# Editing a nanobody against an acylphosphatase

The target is an acylphosphatase from the Patescibacteria group, possibly a single domain of it.

Target sequence: MSEKQSELHCIVTGRVQGVAYRNFVQAIAVDLSIKGFVANLPDGSVEVLAQGEYGVLKVFKNHLQKGPTEARVGTIYEEWREPSKEFERFTIL

Starting nanobody, numbered sequentially rather than by an antibody scheme: DVQLQASGGGSVQAGGSLRLSCVASQNISSINSLGWYRQVPGSQRERVALIYRGYIFYAGSVEGRFTISRDNAKNSIYLQMNNLKPEDSAVYYCRAARGTSYWGQGTQVTVSS

A model of the two together, with the target as the first chain:
């Protein structure tokens, strides 16, 4: 019954902490019914793990690159995986 | 809060058509995400169709048979369901989302062979 799911793992660099980036990501994830998490990392980057249909995740990734007004998003390191753990929601960690 | 009222469900024979409607309590022109989901007892609610900004997505199982649309003037979202199959039987829910999800009441679709 379920459609095939993909997993997108991103490390987002740039000025992305303290600029409401995690809230921005969660709102987009809710709109797109994406599950997973977003978290600040100690080095100043943001980690995003997202599960959903591949086409939807591609749209989600474009939003990660744009970010909210106060952010300056640099390079996004991305990795596509098969999901190994199921998430029930999209959480800010 | 956005309140949503879904209607148009019913019983049809396989191969038949139904059109679901969902009327929103507020202006939907600024809502980012409008969609239809379905659920059978004991399963998770699954996405059937989604309008997200300028994108439209369908579940593979309904692509080519179902069409989602919106009418901003009537604050309404529709799901045209053609060539219905018994496996399409479910409670159908409309959804609106703008950072937060709002769900309609379900409408039952039953497709008999």
């Amino acid at each position: 019954m379920s459609e095939k799911q993909s997993e997108l793992h991103c490390i987002v660099t740039g000025r992305v902490q303290g600029v409401a980036y995690r809230n921005f990501v969660q709102a987009i994830a809710v709109d797109l019914s994406i599950k997973g998490f977003v978290a600040n990392l100690p080095d100043g980057s943001v980690e995003v793990l997202a599960q959903g249909e591949y086409g939807v995740l591609k749209v989600f990734k474009n939003h990660l690159q744009k970010g909210p007004t106060e952010a300056r998003v640099g390079t996004i390191y991305e990795e596509w995986r098969e999901p190994s753990k199921e998430f029930e929601r999209f959480t800010i960690l | 809060d956005v309140q949503l009222q879904a209607s148009g469900g019913g019983s049809v024979q396989a191969g038949g058509s139904l059109r679901l409607s969902c009327v929103a309590s507020q202006n939907i022109s600024s809502i980012n995400s409008l969609g239809w989901y379905r659920q059978v007892p004991g399963s998770q609610r699954e996405r059937v169709a989604l309008i997200y900004r300028g994108y439209i997505f369908y579940a593979g199982s309904v692509e080519g048979r179902f069409t989602i649309s919106r009418d901003n003037a009537k604050n309404s979202i529709y799901l045209q369901m053609n060539n219905l199959k018994p496996e399409d039987s479910a409670v159908y829910y409309c959804r609106a989302a703008r950072g937060t999800s709002y769900w309609g009441q379900g409408t039952q679709v039953t497709v008999s062979s």

All structures and outcomes here come from computational predictions of the interface, not from measurements.

## Round 1: R53L

The binder's R53, in CDR2, only grazes target I28 and H63. With leucine there, predicted binding is about the same, and the edit is dropped. L53 still brushes H63, so the arginine's charge seems to add little.

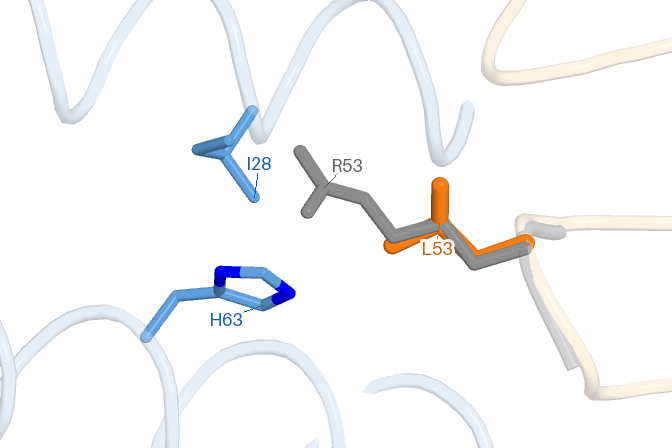
R53L near target I28 and H63, with the old side chain gray, the new one orange and target residues blue. The close-ups each come from a single predicted structure, whose polar contacts are dashed; a bond that most other predictions lack is treated as absent in the text.

## Round 2: R53L, T100I, S101A

R53L returns alongside edits to CDR3 residues T100 and S101, which both skim target V30. This is a better predicted binder and becomes the best design so far.

The edited residues still make only glancing contact, but binder R98 gains a backbone hydrogen bond to target D31. Since R53L alone was neutral, the CDR3 pair may help by settling that loop.

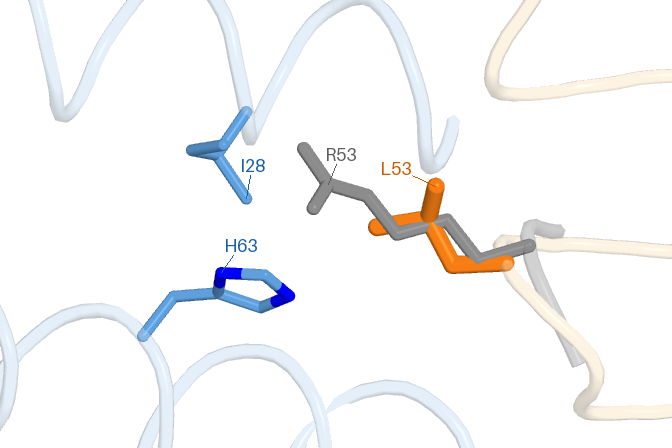
R53L beside target I28 and H63.

## Round 3: Y55N

Y55 in CDR2 rests against target V59. The asparagine variant is neither a better nor a poorer predicted binder, so tyrosine stays. N55 hardly reaches V59, suggesting that this contact is dispensable here.

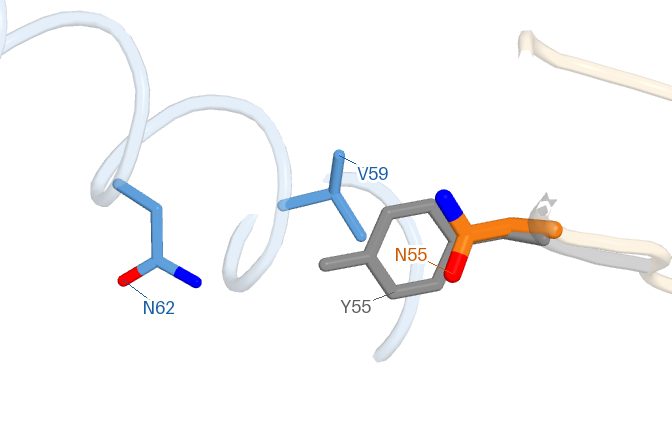
Y55N with target V59 and N62.

## Round 4: N32R, A101F

CDR1 residue N32 hydrogen-bonds to target D31, while binder A101 brushes target V30. The result is a far poorer predicted binder and is discarded.

No reliable pose emerges. Arginine might seem a natural partner for aspartate, but both replacements add bulk, and either could be responsible.

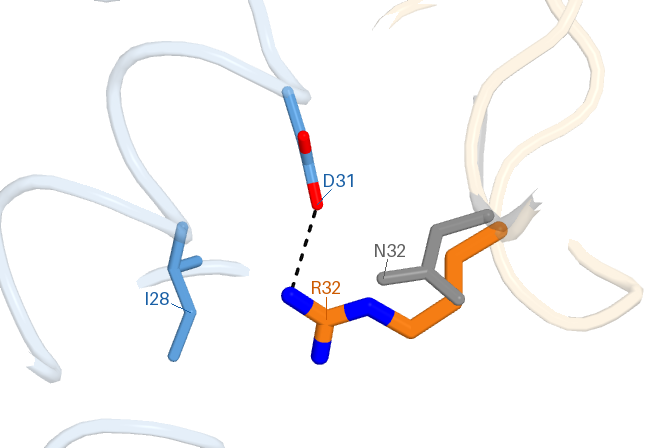
N32R near target I28 and D31.

## Round 5: S33T, Y52Q, A59S

Binder S33 sits against target D31 and hydrogen-bonds to its backbone. Y52 in CDR2 covers target D31, L32, V59 and H63, hydrogen-bonding to the histidine, and binder A59 lies against target E3.

These edits give a far poorer predicted binder, with no dependable pose, and none is kept. Losing the broad ring at 52 is a plausible cause, though not an isolated one.

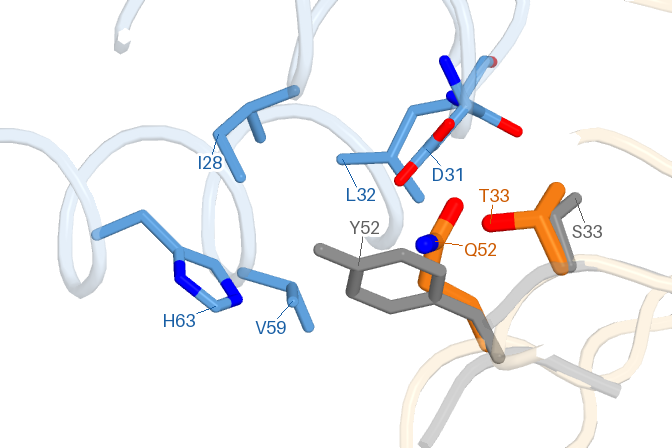
Y52Q and S33T laid onto the earlier pose, with target I28, D31, L32, V59 and H63.

## Round 6: Y52F, G54T

Y52 loses the hydroxyl that can hydrogen-bond to target H63, and nearby G54, which has no steady target contact, gains a side chain. The pair makes a better predicted binder, and both edits carry forward.

F52 gives up the hydrogen bond but keeps the packing and adds target I28. Binder L50 now meets target L32, while binder F57 leaves target G55. A nonpolar ring probably suits this largely hydrophobic helical patch, although T54, still without steady contact, could help by shaping the loop.

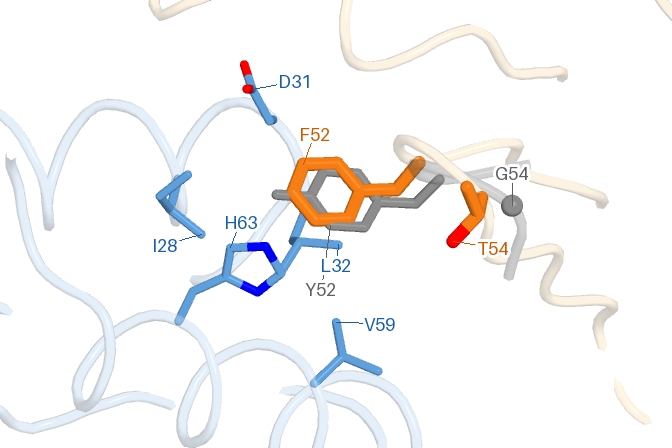
Y52F and G54T with target I28, D31, L32, V59 and H63.

## Round 7: G99R

G99 in CDR3 hydrogen-bonds through its backbone to target D31. Arginine here yields a poorer predicted binder, so glycine stays.

R99 keeps that bond and adds packing against target A27, so the contacts don't explain the decline. The loop may need glycine's backbone freedom.

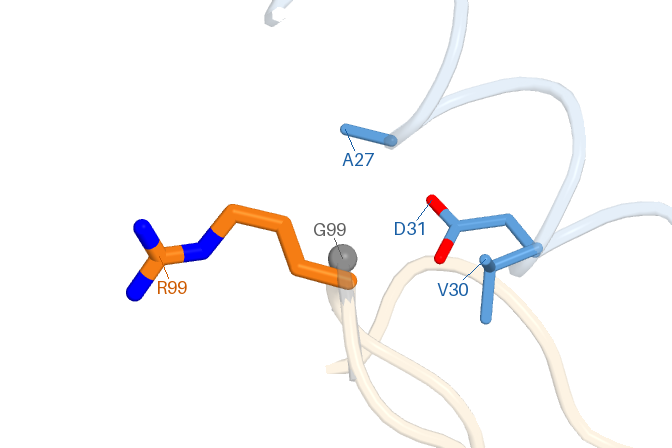
G99R with target A27, V30 and D31.

## Round 8: F57I, A59L

In CDR2, F57 lies against target V56 and V59, and A59 against target E3. The variant is a much poorer predicted binder and is set aside.

I57 reaches only V56, L59 still meets E3, and binder L50 loses target L32. Thinner hydrophobic packing or crowding by the larger L59 could be the cause.

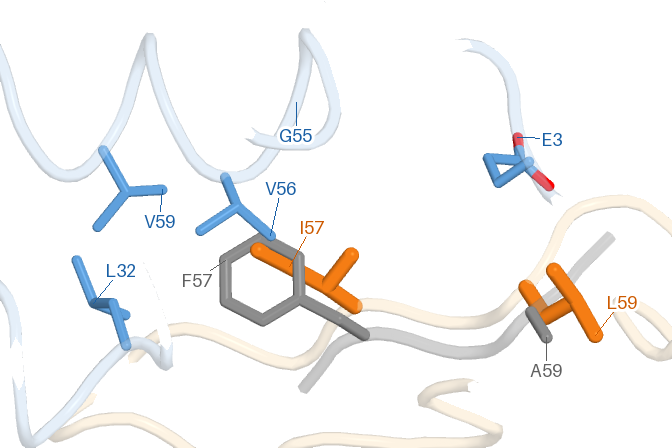
F57I and A59L with target E3, L32, G55, V56 and V59.

## Round 9: F52W

Binder F52 spans target I28, D31, L32, V59 and H63. Tryptophan leaves predicted binding essentially unchanged, and F52 is retained.

W52 covers the same residues and adds a hydrogen bond to D31. The patch evidently has room for a larger ring, but the extra bond brings no clear benefit.

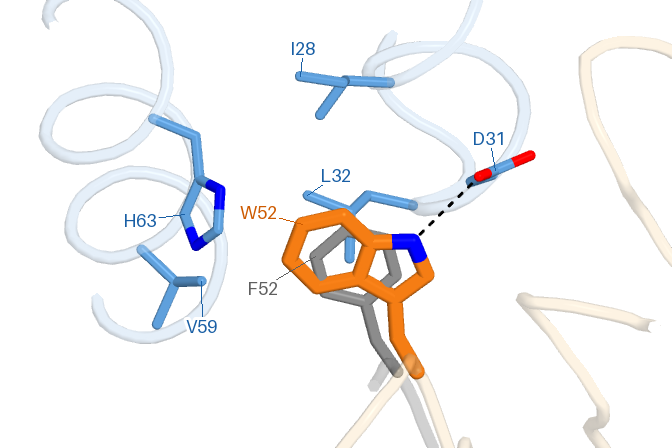
F52W against target I28, D31, L32, V59 and H63.

## Round 10: N32F, F52Y, A97S

Binder N32 hydrogen-bonds to target D31, F52 covers the hydrophobic patch, and A97 in CDR3 skims target V30 and D31. A poorer predicted binder results, and the edits are dropped.

F32 loses the bond to D31, while S97 gains one and packs there. Y52 recovers its hydrogen bond to target H63 but loses I28. The losses may outweigh the gains, though no edit can be singled out.

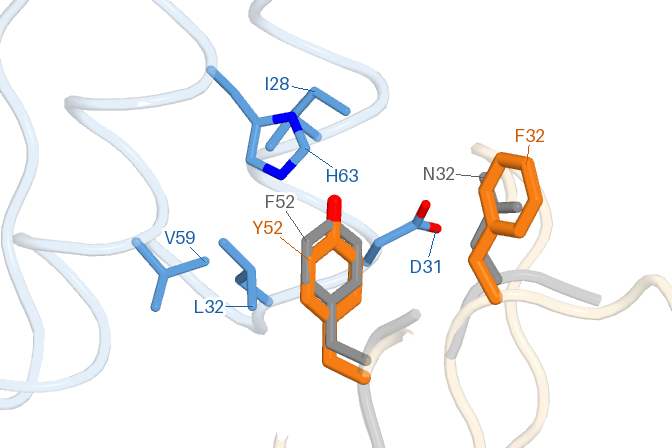
F52Y and N32F with target I28, D31, L32, V59 and H63.

## Round 11: F57W, R95F

Binder F57 contacts target V56 and V59, while R95 in CDR3 hydrogen-bonds to target S33 and the backbone of target V30. This combination is a far poorer predicted binder and is not kept.

Its pose is too uncertain to read. Phenylalanine cannot replace arginine's hydrogen bonds, and tryptophan may also be too large at 57.

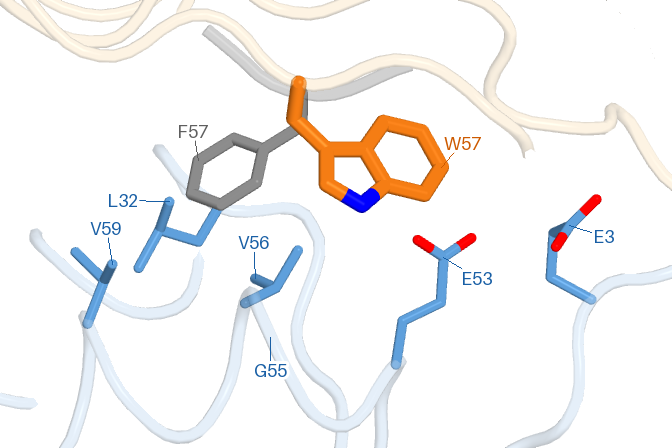
F57W laid onto the earlier pose, near target L32, E53, G55, V56 and V59.

## Round 12: S33D, F52L, A97V

All three original binder residues touch target D31: S33 bonds to its backbone, F52 leans on it while covering the patch, and A97 grazes it. The variant is rejected as a much poorer predicted binder.

It has no convincing pose. Binder D33 would put a negative charge beside target D31, and leucine offers less surface than a ring, so either may hurt.

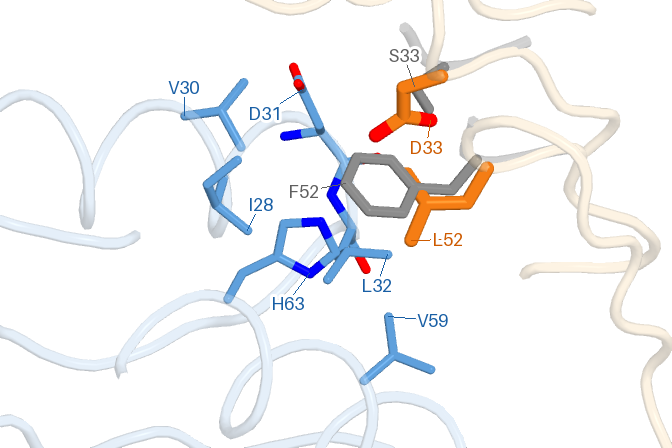
F52L and S33D laid onto the earlier pose, with target I28, V30, D31, L32, V59 and H63.

## Round 13: S33Y, F52M, F57Y

These edits replace binder S33 against target D31, F52 on the patch and F57 against target V56 and V59. Together they make a far poorer predicted binder, and the best design so far stands.

No pose is trustworthy. Crowding at 33 or losing the ring at 52 could explain it, which leaves the effect of F57Y unknown.

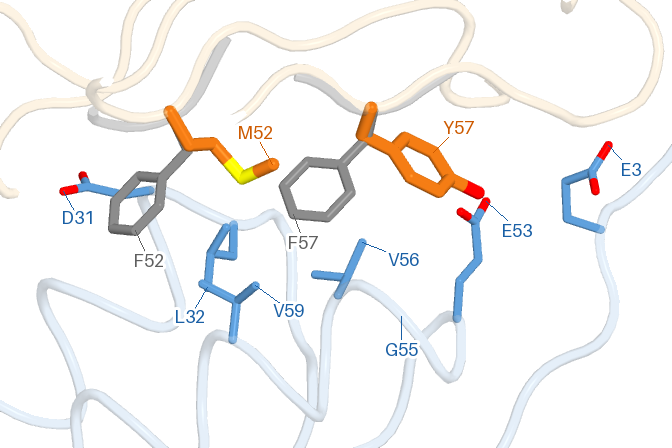
F52M and F57Y laid onto the earlier pose, with target D31, L32, E53, V56 and V59.

## Round 14: N32Y, L50Y, Y55I

Binder N32 bonds to target D31, and CDR2 residues L50 and Y55 rest on target L32 and V59, respectively. What comes out is a far poorer predicted binder, so nothing carries forward.

The model cannot place it confidently. Because position 55 tolerated asparagine, the bulky new tyrosines seem the likelier causes.

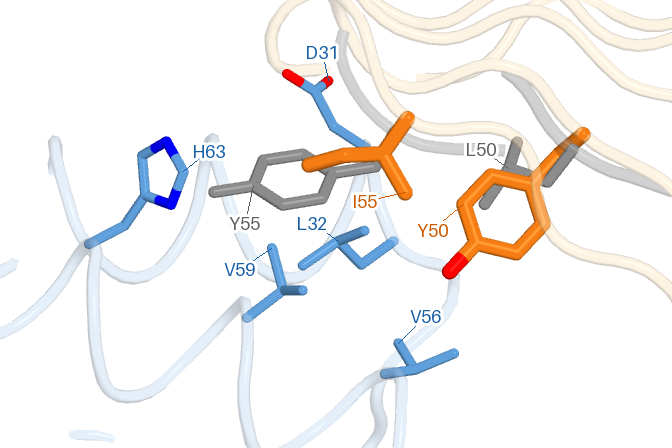
L50Y and Y55I laid onto the earlier pose, with target D31, L32, V56, V59 and H63.

## Round 15: F52L, L53I, G99F

Binder F52 covers the patch, L53 brushes target H63, and G99 makes its backbone bond to target D31. This set is a much poorer predicted binder and is discarded.

Without a reliable pose, the cause is uncertain, but removing the ring at 52 and enlarging 99 both echo earlier setbacks.

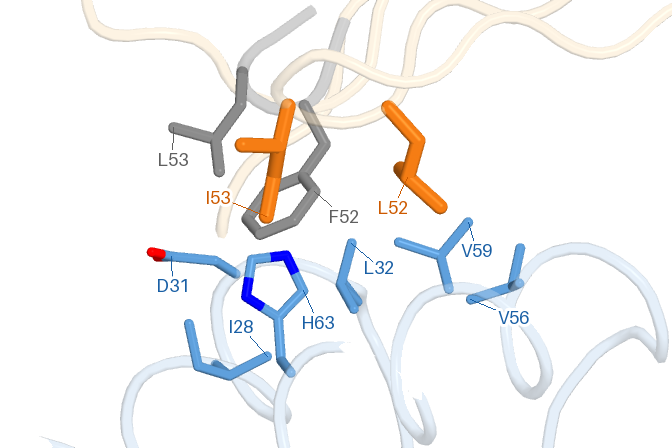
F52L and L53I near target I28, D31, L32, V59 and H63.

## Round 16: L53F, G99A, I100M

Binder L53 and I100 lightly touch target H63 and V30, respectively, and G99 bonds to target D31. The edits produce a poorer predicted binder and are left behind.

F53 and M100 remain marginal. A99 keeps the backbone bond and reaches target A27, as R99 did, but binder N32 loses its bond to D31. Even a small side chain at 99 may disturb the fit, although the other edits could contribute.

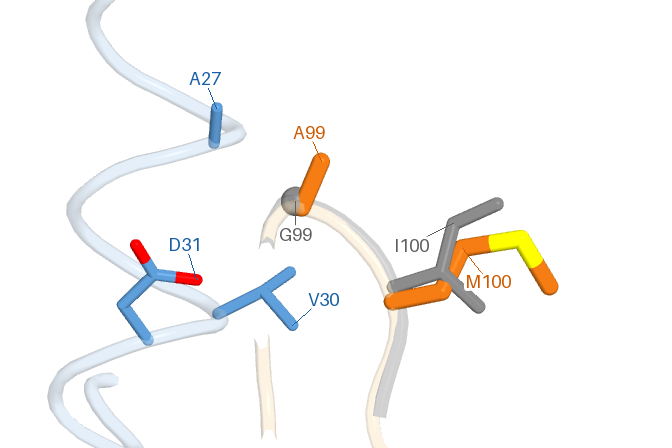
G99A and I100M with target A27, V30 and D31.

## Round 17: F57Y

Binder F57, lying against target V56 and V59, gains a hydroxyl. This is a better predicted binder and becomes the best design so far.

Y57 keeps V56 and trades V59 for target E53. Binder Y55 gains packing on V56 and a hydrogen bond to the backbone of target G55, and binder R95 now packs against target S33. Binder Y37 loses its bond to that serine, and L50 loses target L32. Tyrosine probably suits this boundary between hydrophobic and charged surface, a benefit that round 13's other edits apparently masked.

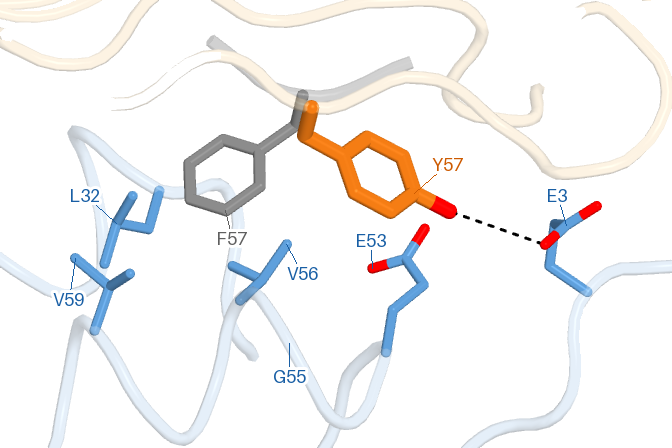
F57Y with target E3, L32, E53, G55, V56 and V59.

## Round 18: F52V

Valine replaces the binder ring that spans target I28, D31, L32, V59 and H63. The variant is a far poorer predicted binder, so F52 stays.

No credible pose remains. This edit isolates position 52 and suggests that hydrophobicity alone is insufficient: valine is probably too short to cover the patch.

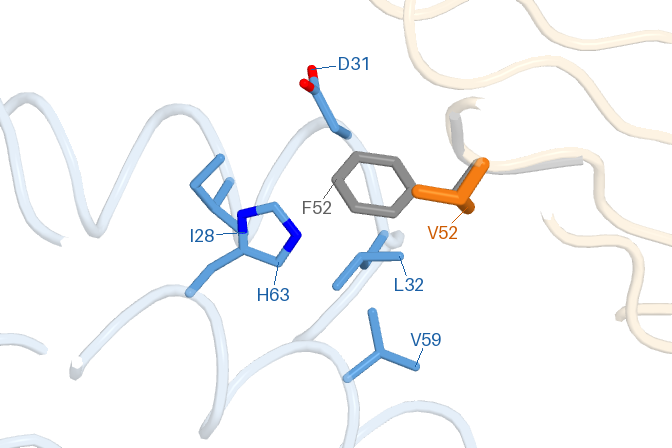
F52V laid onto the earlier pose, with target I28, D31, L32, V59 and H63.

## The best design and what this target wants

The round 17 design is the best overall, carrying Y52F, R53L, G54T, F57Y, T100I and S101A. It is a far better predicted binder than the starting nanobody, and its interface is modelled with confidence.

Final sequence: DVQLQASGGGSVQAGGSLRLSCVASQNISSINSLGWYRQVPGSQRERVALIFLTYIYYAGSVEGRFTISRDNAKNSIYLQMNNLKPEDSAVYYCRAARGIAYWGQGTQVTVSS

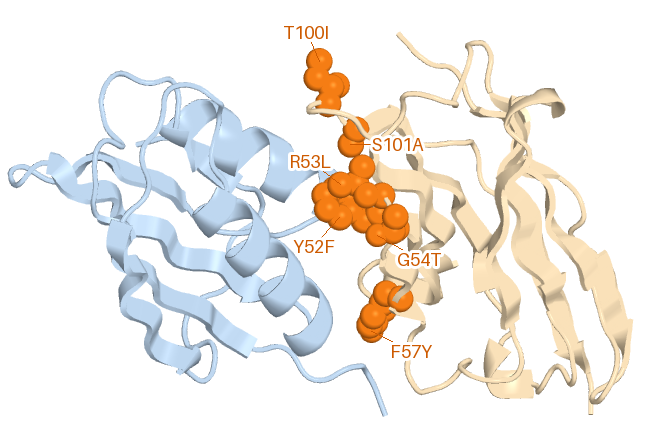
The final complex, with the target pale blue, the binder pale orange and side chains that differ from the start as orange spheres.

The predictions favor an aromatic ring at binder position 52, either phenylalanine or tryptophan, over target I28, L32, V59 and H63. They favor tyrosine at 57, between target V56 and E53, supported by binder Y55.

Target D31 is the polar hub, hydrogen-bonded by binder N32, S33 and R95 and the backbones of R98 and G99. The predictions favor keeping 32 and 33 small and polar, 95 arginine and 99 glycine, though only 99 was edited alone. Framework R47 adds a salt bridge to target E53, and framework G60 a backbone bond to target E3, but neither was tested.

On these predictions, avoid nonaromatic residues at 52, side chains at 99 and extra bulk at 32 or 33. An added contact does not by itself make a better predicted binder.